# Mutating a nanobody against a bacterial HPt domain-containing protein

The starting design is a nanobody (VHH) that lays its CDR3 across a mostly helical face of a bacterial HPt domain-containing protein.

Target sequence: MNELKYDIKKIVEFLGGGIDETIIASLIGIFVSSVNDEFPAFAEAVAADDRSAIHKIGHKLKGSSANLGFEYFRKLCEDLEQHARNDLDFDYKAAFEQLGTEKQSIEEWFDSVKADYGL

Starting nanobody: EVQLVESGGGLVEAGGSLRLSCVASGLTFSTYNMAWFRQVPGQEREFVSHISWDGKNIYYADSVKGRFTISRDNAKNAMYLQMNELKPDDTAVYYCAAGEGDTPFVINPRAADFWGQGTQVTVSS

Modelled complex:
Amino acid sequence: MNELKYDIKKIVEFLGGGIDETIIASLIGIFVSSVNDEFPAFAEAVAADDRSAIHKIGHKLKGSSANLGFEYFRKLCEDLEQHARNDLDFDYKAAFEQLGTEKQSIEEWFDSVKADYGL
Amino acid sequence: EVQLVESGGGLVEAGGSLRLSCVASGLTFSTYNMAWFRQVPGQEREFVSHISWDGKNIYYADSVKGRFTISRDNAKNAMYLQMNELKPDDTAVYYCAAGEGDTPFVINPRAADFWGQGTQVTVSS
Repeated sequence: MNELKYDIKKIVEFLGGGIDETIIASLIGIFVSSVNDEFPAFAEAVAADDRSAIHKIGHKLKGSSANLGFEYFRKLCEDLEQHARNDLDFDYKAAFEQLGTEKQSIEEWFDSVKADYGL
Repeated sequence: EVQLVESGGGLVEAGGSLRLSCVASGLTFSTYNMAWFRQVPGQEREFVSHISWDGKNIYYADSVKGRFTISRDNAKNAMYLQMNELKPDDTAVYYCAAGEGDTPFVINPRAADFWGQGTQVTVSS
């Protein structure tokens, strides 16, 4: 049996089962769009070691991913955010690379299922 | 300092109505997405309703859809929840929550940056 990495029905269960799948699919679309809009500035902040910008963008994307239970994405954002908030030495570039891989994984999955919800 | 203050809770008979208010201070209210959550002792906070900063995106939990109406008045720094056709299962502490406007929505407690202290709603049968 193959277990899907992402599944809209599992996200509905994560949220307690009280929100329609079509609404969840729309919110995933908004999340993906928000990540795409922020990612260039996030990459620039990491390249420039701009701790203030890393903290602010990491916080935003942590919050939006937490809504939908994208836990690995959320944890990577939290790691970037917390280290930058506290002005700590940390491999920001490596963590951001992992975040980029996870972003692409979510996008590819959502592209494969969004038509089922009219998106 | 940010404060969210809920009011309007109380005891009501099944089938009755209540209107909850949440008044915000210490933030630029018109830039915040707002949500209502509720909690029964021993359970996690449960999503009730969401309204975006501009009022254009409104979501409801399935259990309250058609009975509850969320609204906001940015001039008064306030959000409201009109609760009609109340059922005993609606008994809970109701919490107002805010997420920064650059967070696109607030449907999970983990996405909220600020919380009120809650107002008790009790629906008797």

Numbering runs sequentially along each chain, not by an antibody scheme. In CDR3, Pro104, Phe105 and Ile107 cover a hydrophobic patch formed by target Ile19, Leu27, Ile30 and Leu68. The backbones of binder Phe105, Ile107 and Asn108 hydrogen-bond to target Asn67. Outside the loop, binder Phe47, Tyr59 and Asp62 meet the stretch from target Gly18 to Leu27.

All structures and binding changes here are computed predictions, unconfirmed by measurement. Each design is built from and compared with the current lead, initially the starting nanobody.

## 1. T103D + F105N + I107V

These mutations are predicted to impair binding severely. Binder Phe105 and Ile107 normally share target Leu27, while Thr103 only brushes the surface. The variant has no reliable pose. Lost hydrophobic coverage is a plausible cause, but no single mutation can be blamed.

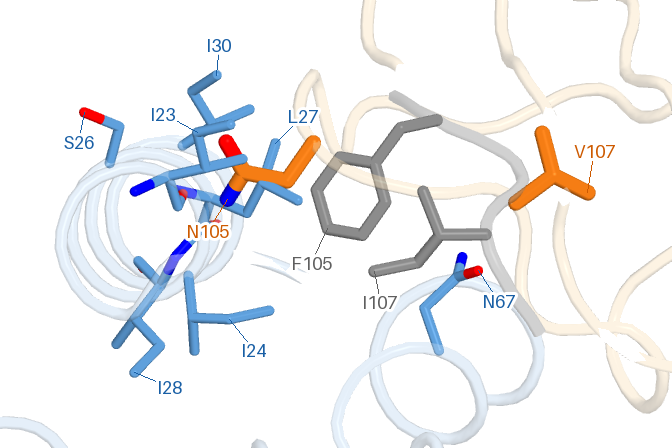
F105N and I107V laid onto the earlier pose, with old side chains gray, new ones orange, and target residues including Leu27, Ile30 and Asn67 blue. In every panel, a dashed line is a polar contact in that particular model; only those that persist from model to model count as bonds in the text.

## 2. I107H

On its own, I107H is predicted to impair binding greatly. The isoleucine rests against target Ile19, Leu27 and Asn67. The histidine variant cannot be placed with confidence, and a polar ring probably suits this largely aliphatic spot poorly.

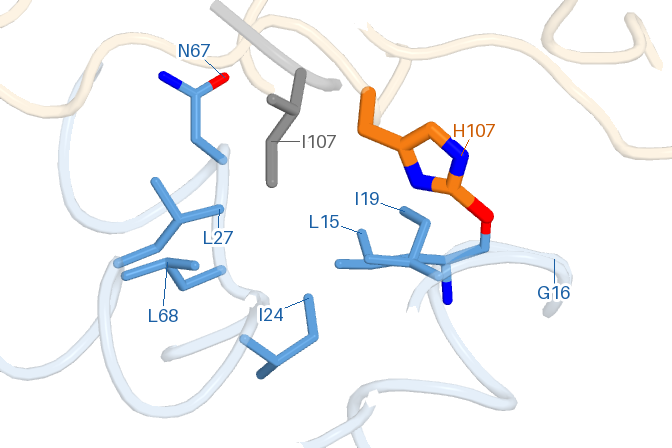
I107H among target Leu15, Ile19, Leu27 and Asn67.

## 3. Y59V + P104T + N108Q

This combination is predicted to impair binding. In the lead, Tyr59 touches target Ile23 and Leu27, Pro104 meets target Ile30 and Ser64, and Asn108 hydrogen-bonds to the backbone of target Ala66. A longer amide could disturb that bond, though an uncertain pose and simultaneous changes leave the cause open.

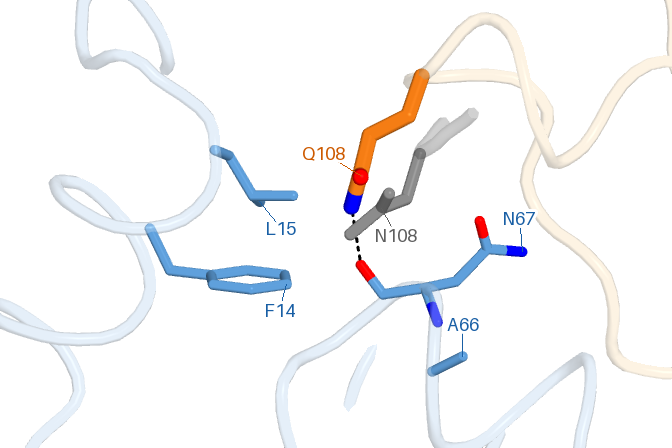
N108Q beside target Phe14, Leu15, Ala66 and Asn67.

## 4. Y59L + F105N

Together, these mutations are predicted to impair binding. Both remove aromatic rings that lean on target Leu27, and no dependable pose emerges. The small, polar asparagine seems a poor cover for that surface, but the leucine may contribute too.

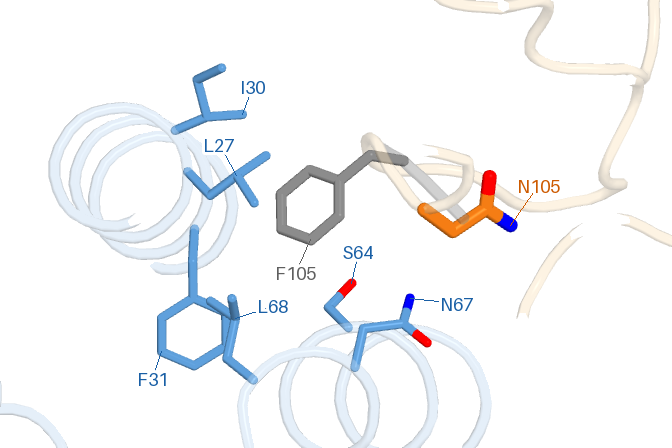
F105N near target Leu27, Ile30 and Leu68.

## 5. F105D + D113R

The pair is predicted to impair binding sharply. Binder Asp113 only grazes target His59, whereas Phe105 sits among target Leu27, Ile30 and Leu68. Burying a carboxylate there should be costly, although the new arrangement is unresolved and the arginine's share unknown.

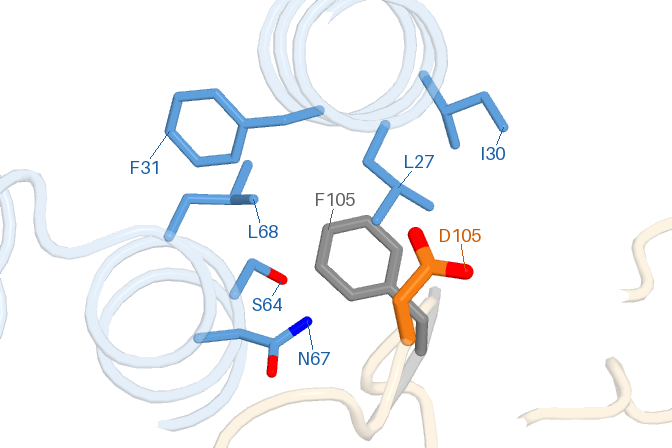
F105D with target Leu27, Ile30, Asn67 and Leu68.

## 6. K56R + A112V

These mutations are predicted to improve binding, and both carry forward in the new lead. Neither position holds a steady target contact before or after. Elsewhere, binder Ala111 gains contact with target Ala66, while binder Arg110 loses both its salt bridge to target Glu71 and its proximity to the like-charged Arg74. A small loop adjustment could be responsible, but direct contacts do not explain the gain.

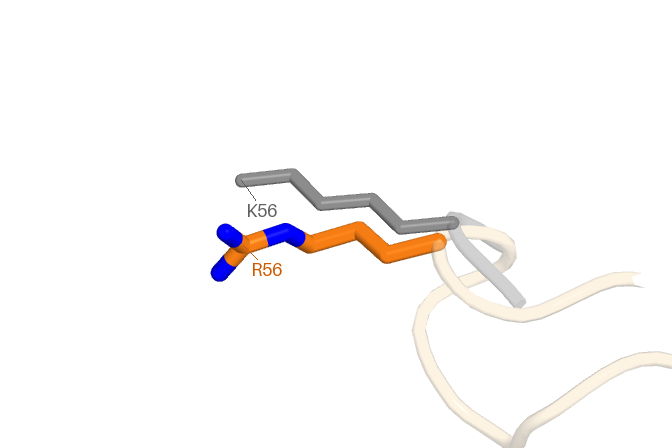
K56R, with no target residue close enough to be drawn.

## 7. P104G + V112P

This design is predicted to impair binding heavily. Glycine removes the ring that meets target Ile30 and Ser64, and proline restricts the backbone at a position with no lasting contact. Either might reshape CDR3, but the pose is too uncertain to tell.

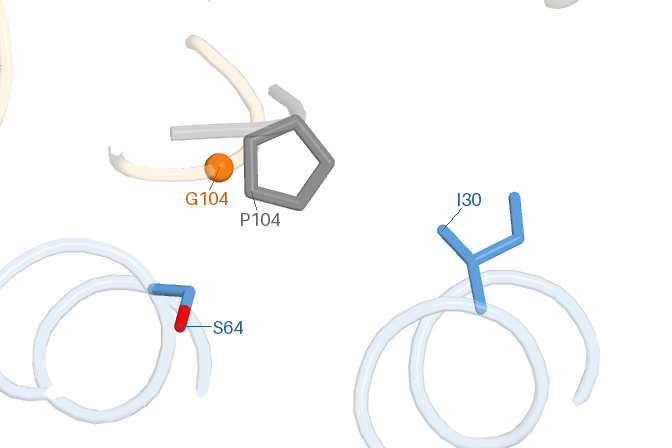
P104G next to target Ile30 and Ser64.

## 8. T31N + T103S

Predicted binding is essentially unchanged, so the current lead stays. Binder position 31 has no steady contact with either side chain. Ser103 keeps the threonine's contacts with target Gly63 and Ser64, suggesting the methyl group is dispensable.

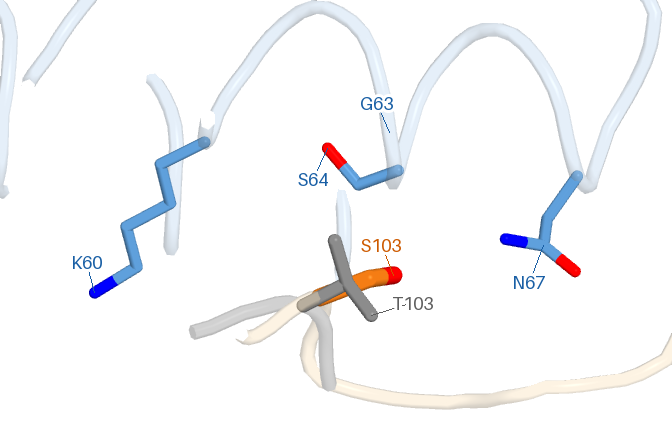
T103S beside target Gly63 and Ser64.

## 9. T103D

T103D alone is predicted to impair binding strongly. The aspartate still touches target Ser64 and gains a hydrogen bond to its backbone, but loses contact with Gly63. That bond may not repay the cost of stripping water from a charge so close to the helix.

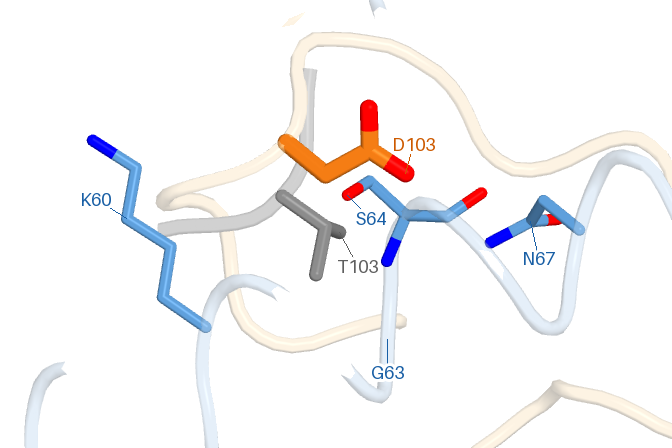
T103D near target Lys60, Gly63, Ser64 and Asn67.

## 10. F105L

Leucine here is predicted to impair binding severely. The phenylalanine spans target Leu27, Ile30, Asn67 and Leu68, and the variant finds no convincing pose. Hydrophobicity alone appears insufficient, so the ring's size or flat shape probably matters.

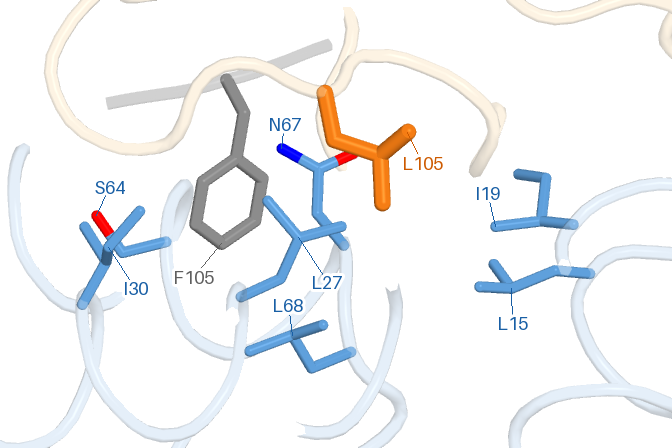
F105L among target Leu27, Ile30, Asn67 and Leu68.

## 11. N108T

This mutation is predicted to impair binding by a wide margin. Binder Asn108 nestles against target Phe14, Leu15 and Asn67 while bonding to the Ala66 backbone. The variant's placement is unclear, but a shorter, branched threonine probably cannot reproduce that geometry.

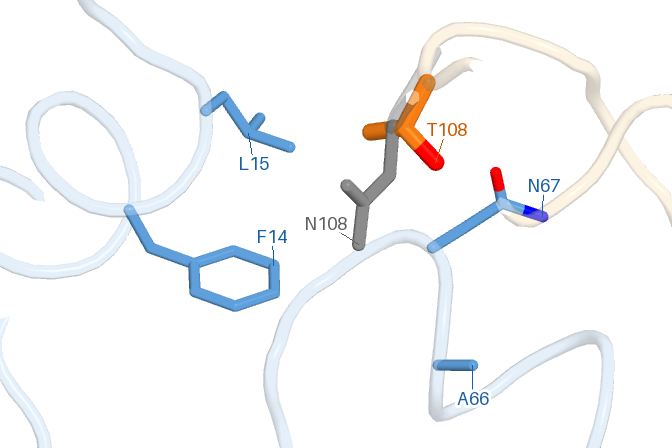
N108T with target Phe14, Leu15, Ala66 and Asn67.

## 12. Y59N + T103V + F105Y

The trio is predicted to impair binding. Binder Asn59 keeps target Ile23 but loses Leu27, and binder Val103 loses target Gly63. Binder Tyr105 gains a hydrogen bond to the backbone of target Ser64, while giving up the Ile30 contact and its own backbone bond to Asn67. The combined losses seem to outweigh the new bond.

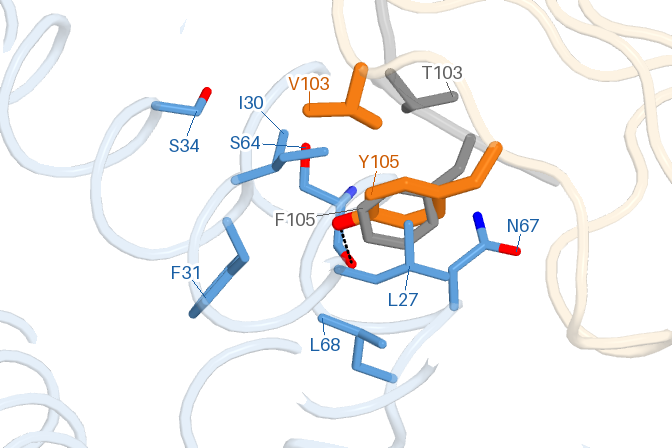
F105Y and T103V near target Leu27, Ile30, Ser64 and Asn67.

## 13. P104L

P104L is predicted to improve binding and joins K56R + A112V in the current lead. Leucine keeps target Ser64 and trades Ile30 for Ser34, while binder Asp62 loses its packing against target Gly18. The longer side chain or freer backbone may fit these helices better, though the contacts do not settle it.

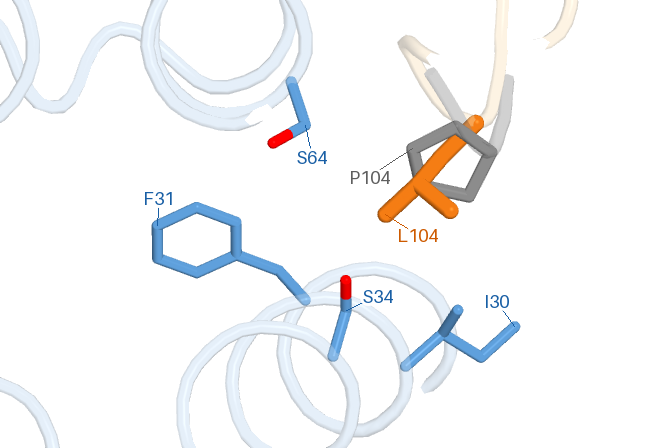
P104L beside target Ile30, Phe31, Ser34 and Ser64.

## 14. Y59F + N108F + R110Y

These changes are predicted to impair binding greatly. Binder Tyr59 loses its hydroxyl, and Arg110, which only skims target Phe14, loses its charge. Binder Phe108 has no amide to bond with target Ala66, a plausible but unisolated cause. No trustworthy pose is available to check.

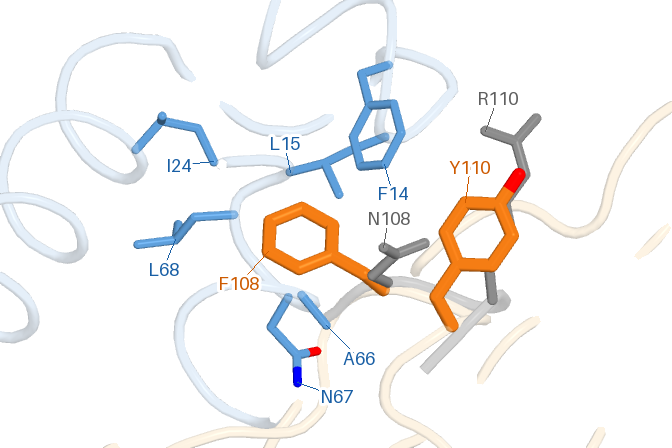
N108F and R110Y laid onto the earlier pose, near target Phe14, Leu15 and Ala66.

## 15. T31N

T31N is predicted to leave binding about the same and is not kept here. Neither threonine nor asparagine engages the target steadily from this CDR1 position.

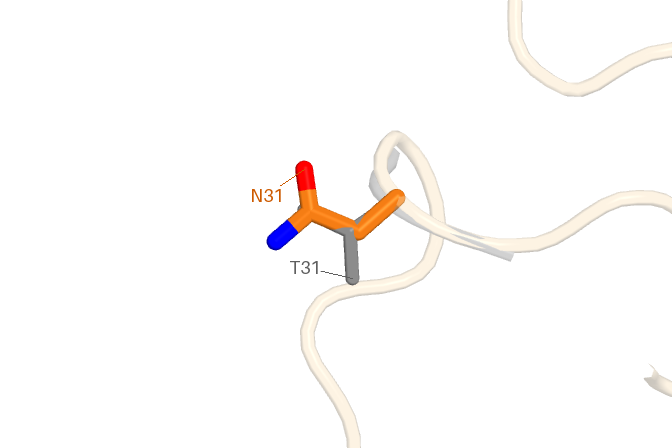
T31N, with no target residue near enough to show.

## 16. D102W

The tryptophan is predicted to impair binding drastically. Binder Asp102 lies against target Lys60, and the variant cannot be positioned reliably. Added bulk or the loss of a negative charge beside the lysine could explain it.

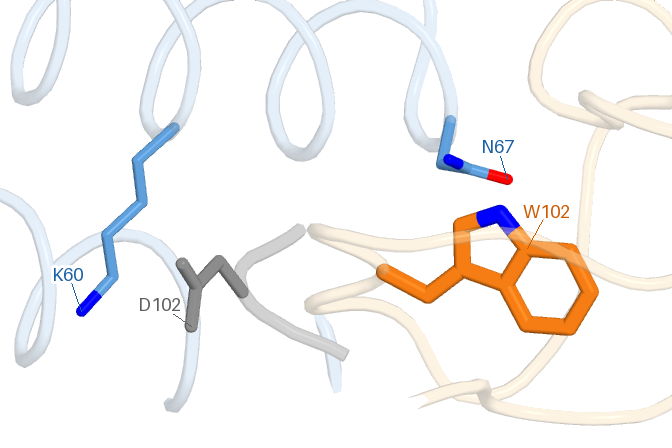
D102W laid onto the earlier pose, with target Lys60 and Asn67.

## 17. D102Q + L104F + R110M

This set is predicted to impair binding strongly. Binder Gln102 still touches target Lys60, Phe104 swaps target Ser64 for Ile30 while keeping Ser34, and Met110 has no steady partner. Binder Glu100 and Ala111 also lose contact with target His59 and Ala66, respectively. That suggests a wider loop shift, which cannot be pinned on one mutation.

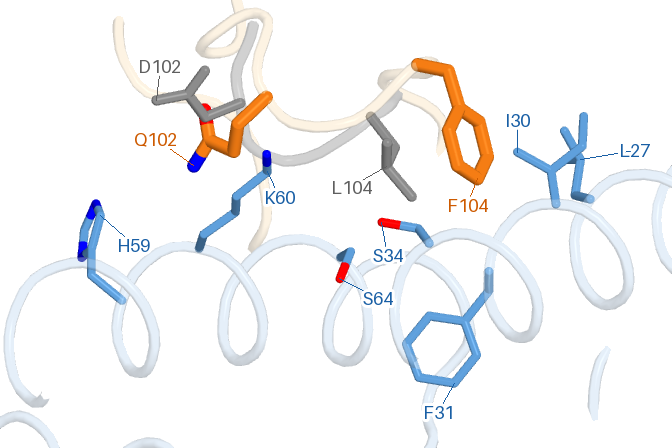
L104F and D102Q near target Ile30, Ser34, Lys60 and Ser64.

## 18. T31N + G101I + T103S

Together these are predicted to improve binding, and all are kept. Binder Ser103 retains target Gly63, while positions 31 and 101 still lack steady contacts. Binder Asp62 regains its packing against target Gly18, and binder Leu104 loses target Ser34. Because T31N + T103S is neutral in an earlier lead, stiffening of the loop by Ile101 is one possibility, but G101I is never tested alone.

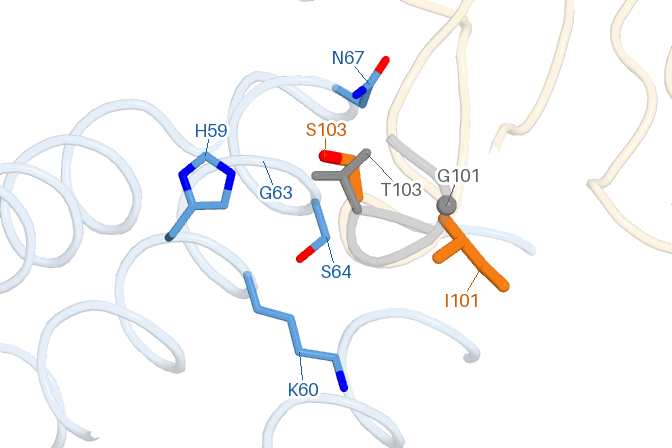
T103S and G101I with target His59, Lys60, Gly63 and Ser64.

## The resulting nanobody

Design 18 is the best overall. It carries T31N + K56R + G101I + T103S + P104L + A112V and is predicted to improve binding greatly over the start, with a confidently modelled interface.

Final sequence: EVQLVESGGGLVEAGGSLRLSCVASGLTFSNYNMAWFRQVPGQEREFVSHISWDGRNIYYADSVKGRFTISRDNAKNAMYLQMNELKPDDTAVYYCAAGEIDSLFVINPRAVDFWGQGTQVTVSS

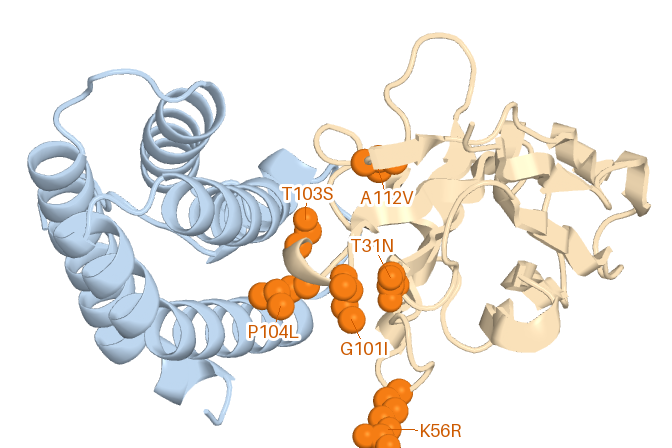
The final complex, with the target pale blue, the binder pale orange and side chains that differ from the start as orange spheres.

## What this target wants from a binder

The predictions favor a CDR3 that covers the hydrophobic patch around target Leu27 while keeping its backbone bonded to target Asn67. On the binder, that means phenylalanine at 105, isoleucine at 107 and asparagine at 108, whose amide reaches the backbone of target Ala66. Binder Phe47 and Tyr59 extend the hydrophobic cover, and Asp62 pairs its backbone with target Gly18.

Beside this core, they favor aspartate at 102 against target Lys60, a small neutral serine or threonine at 103, and leucine at 104. Positions without steady contacts are also worth exploring, since they feature in two of the predicted gains.

They disfavor shrinking Phe105, putting histidine at 107, replacing the Asn108 amide, or placing aspartate at 103 or tryptophan at 102. An added hydrogen bond to target Ser64 brings no predicted net benefit in the designs that lose packing along with it.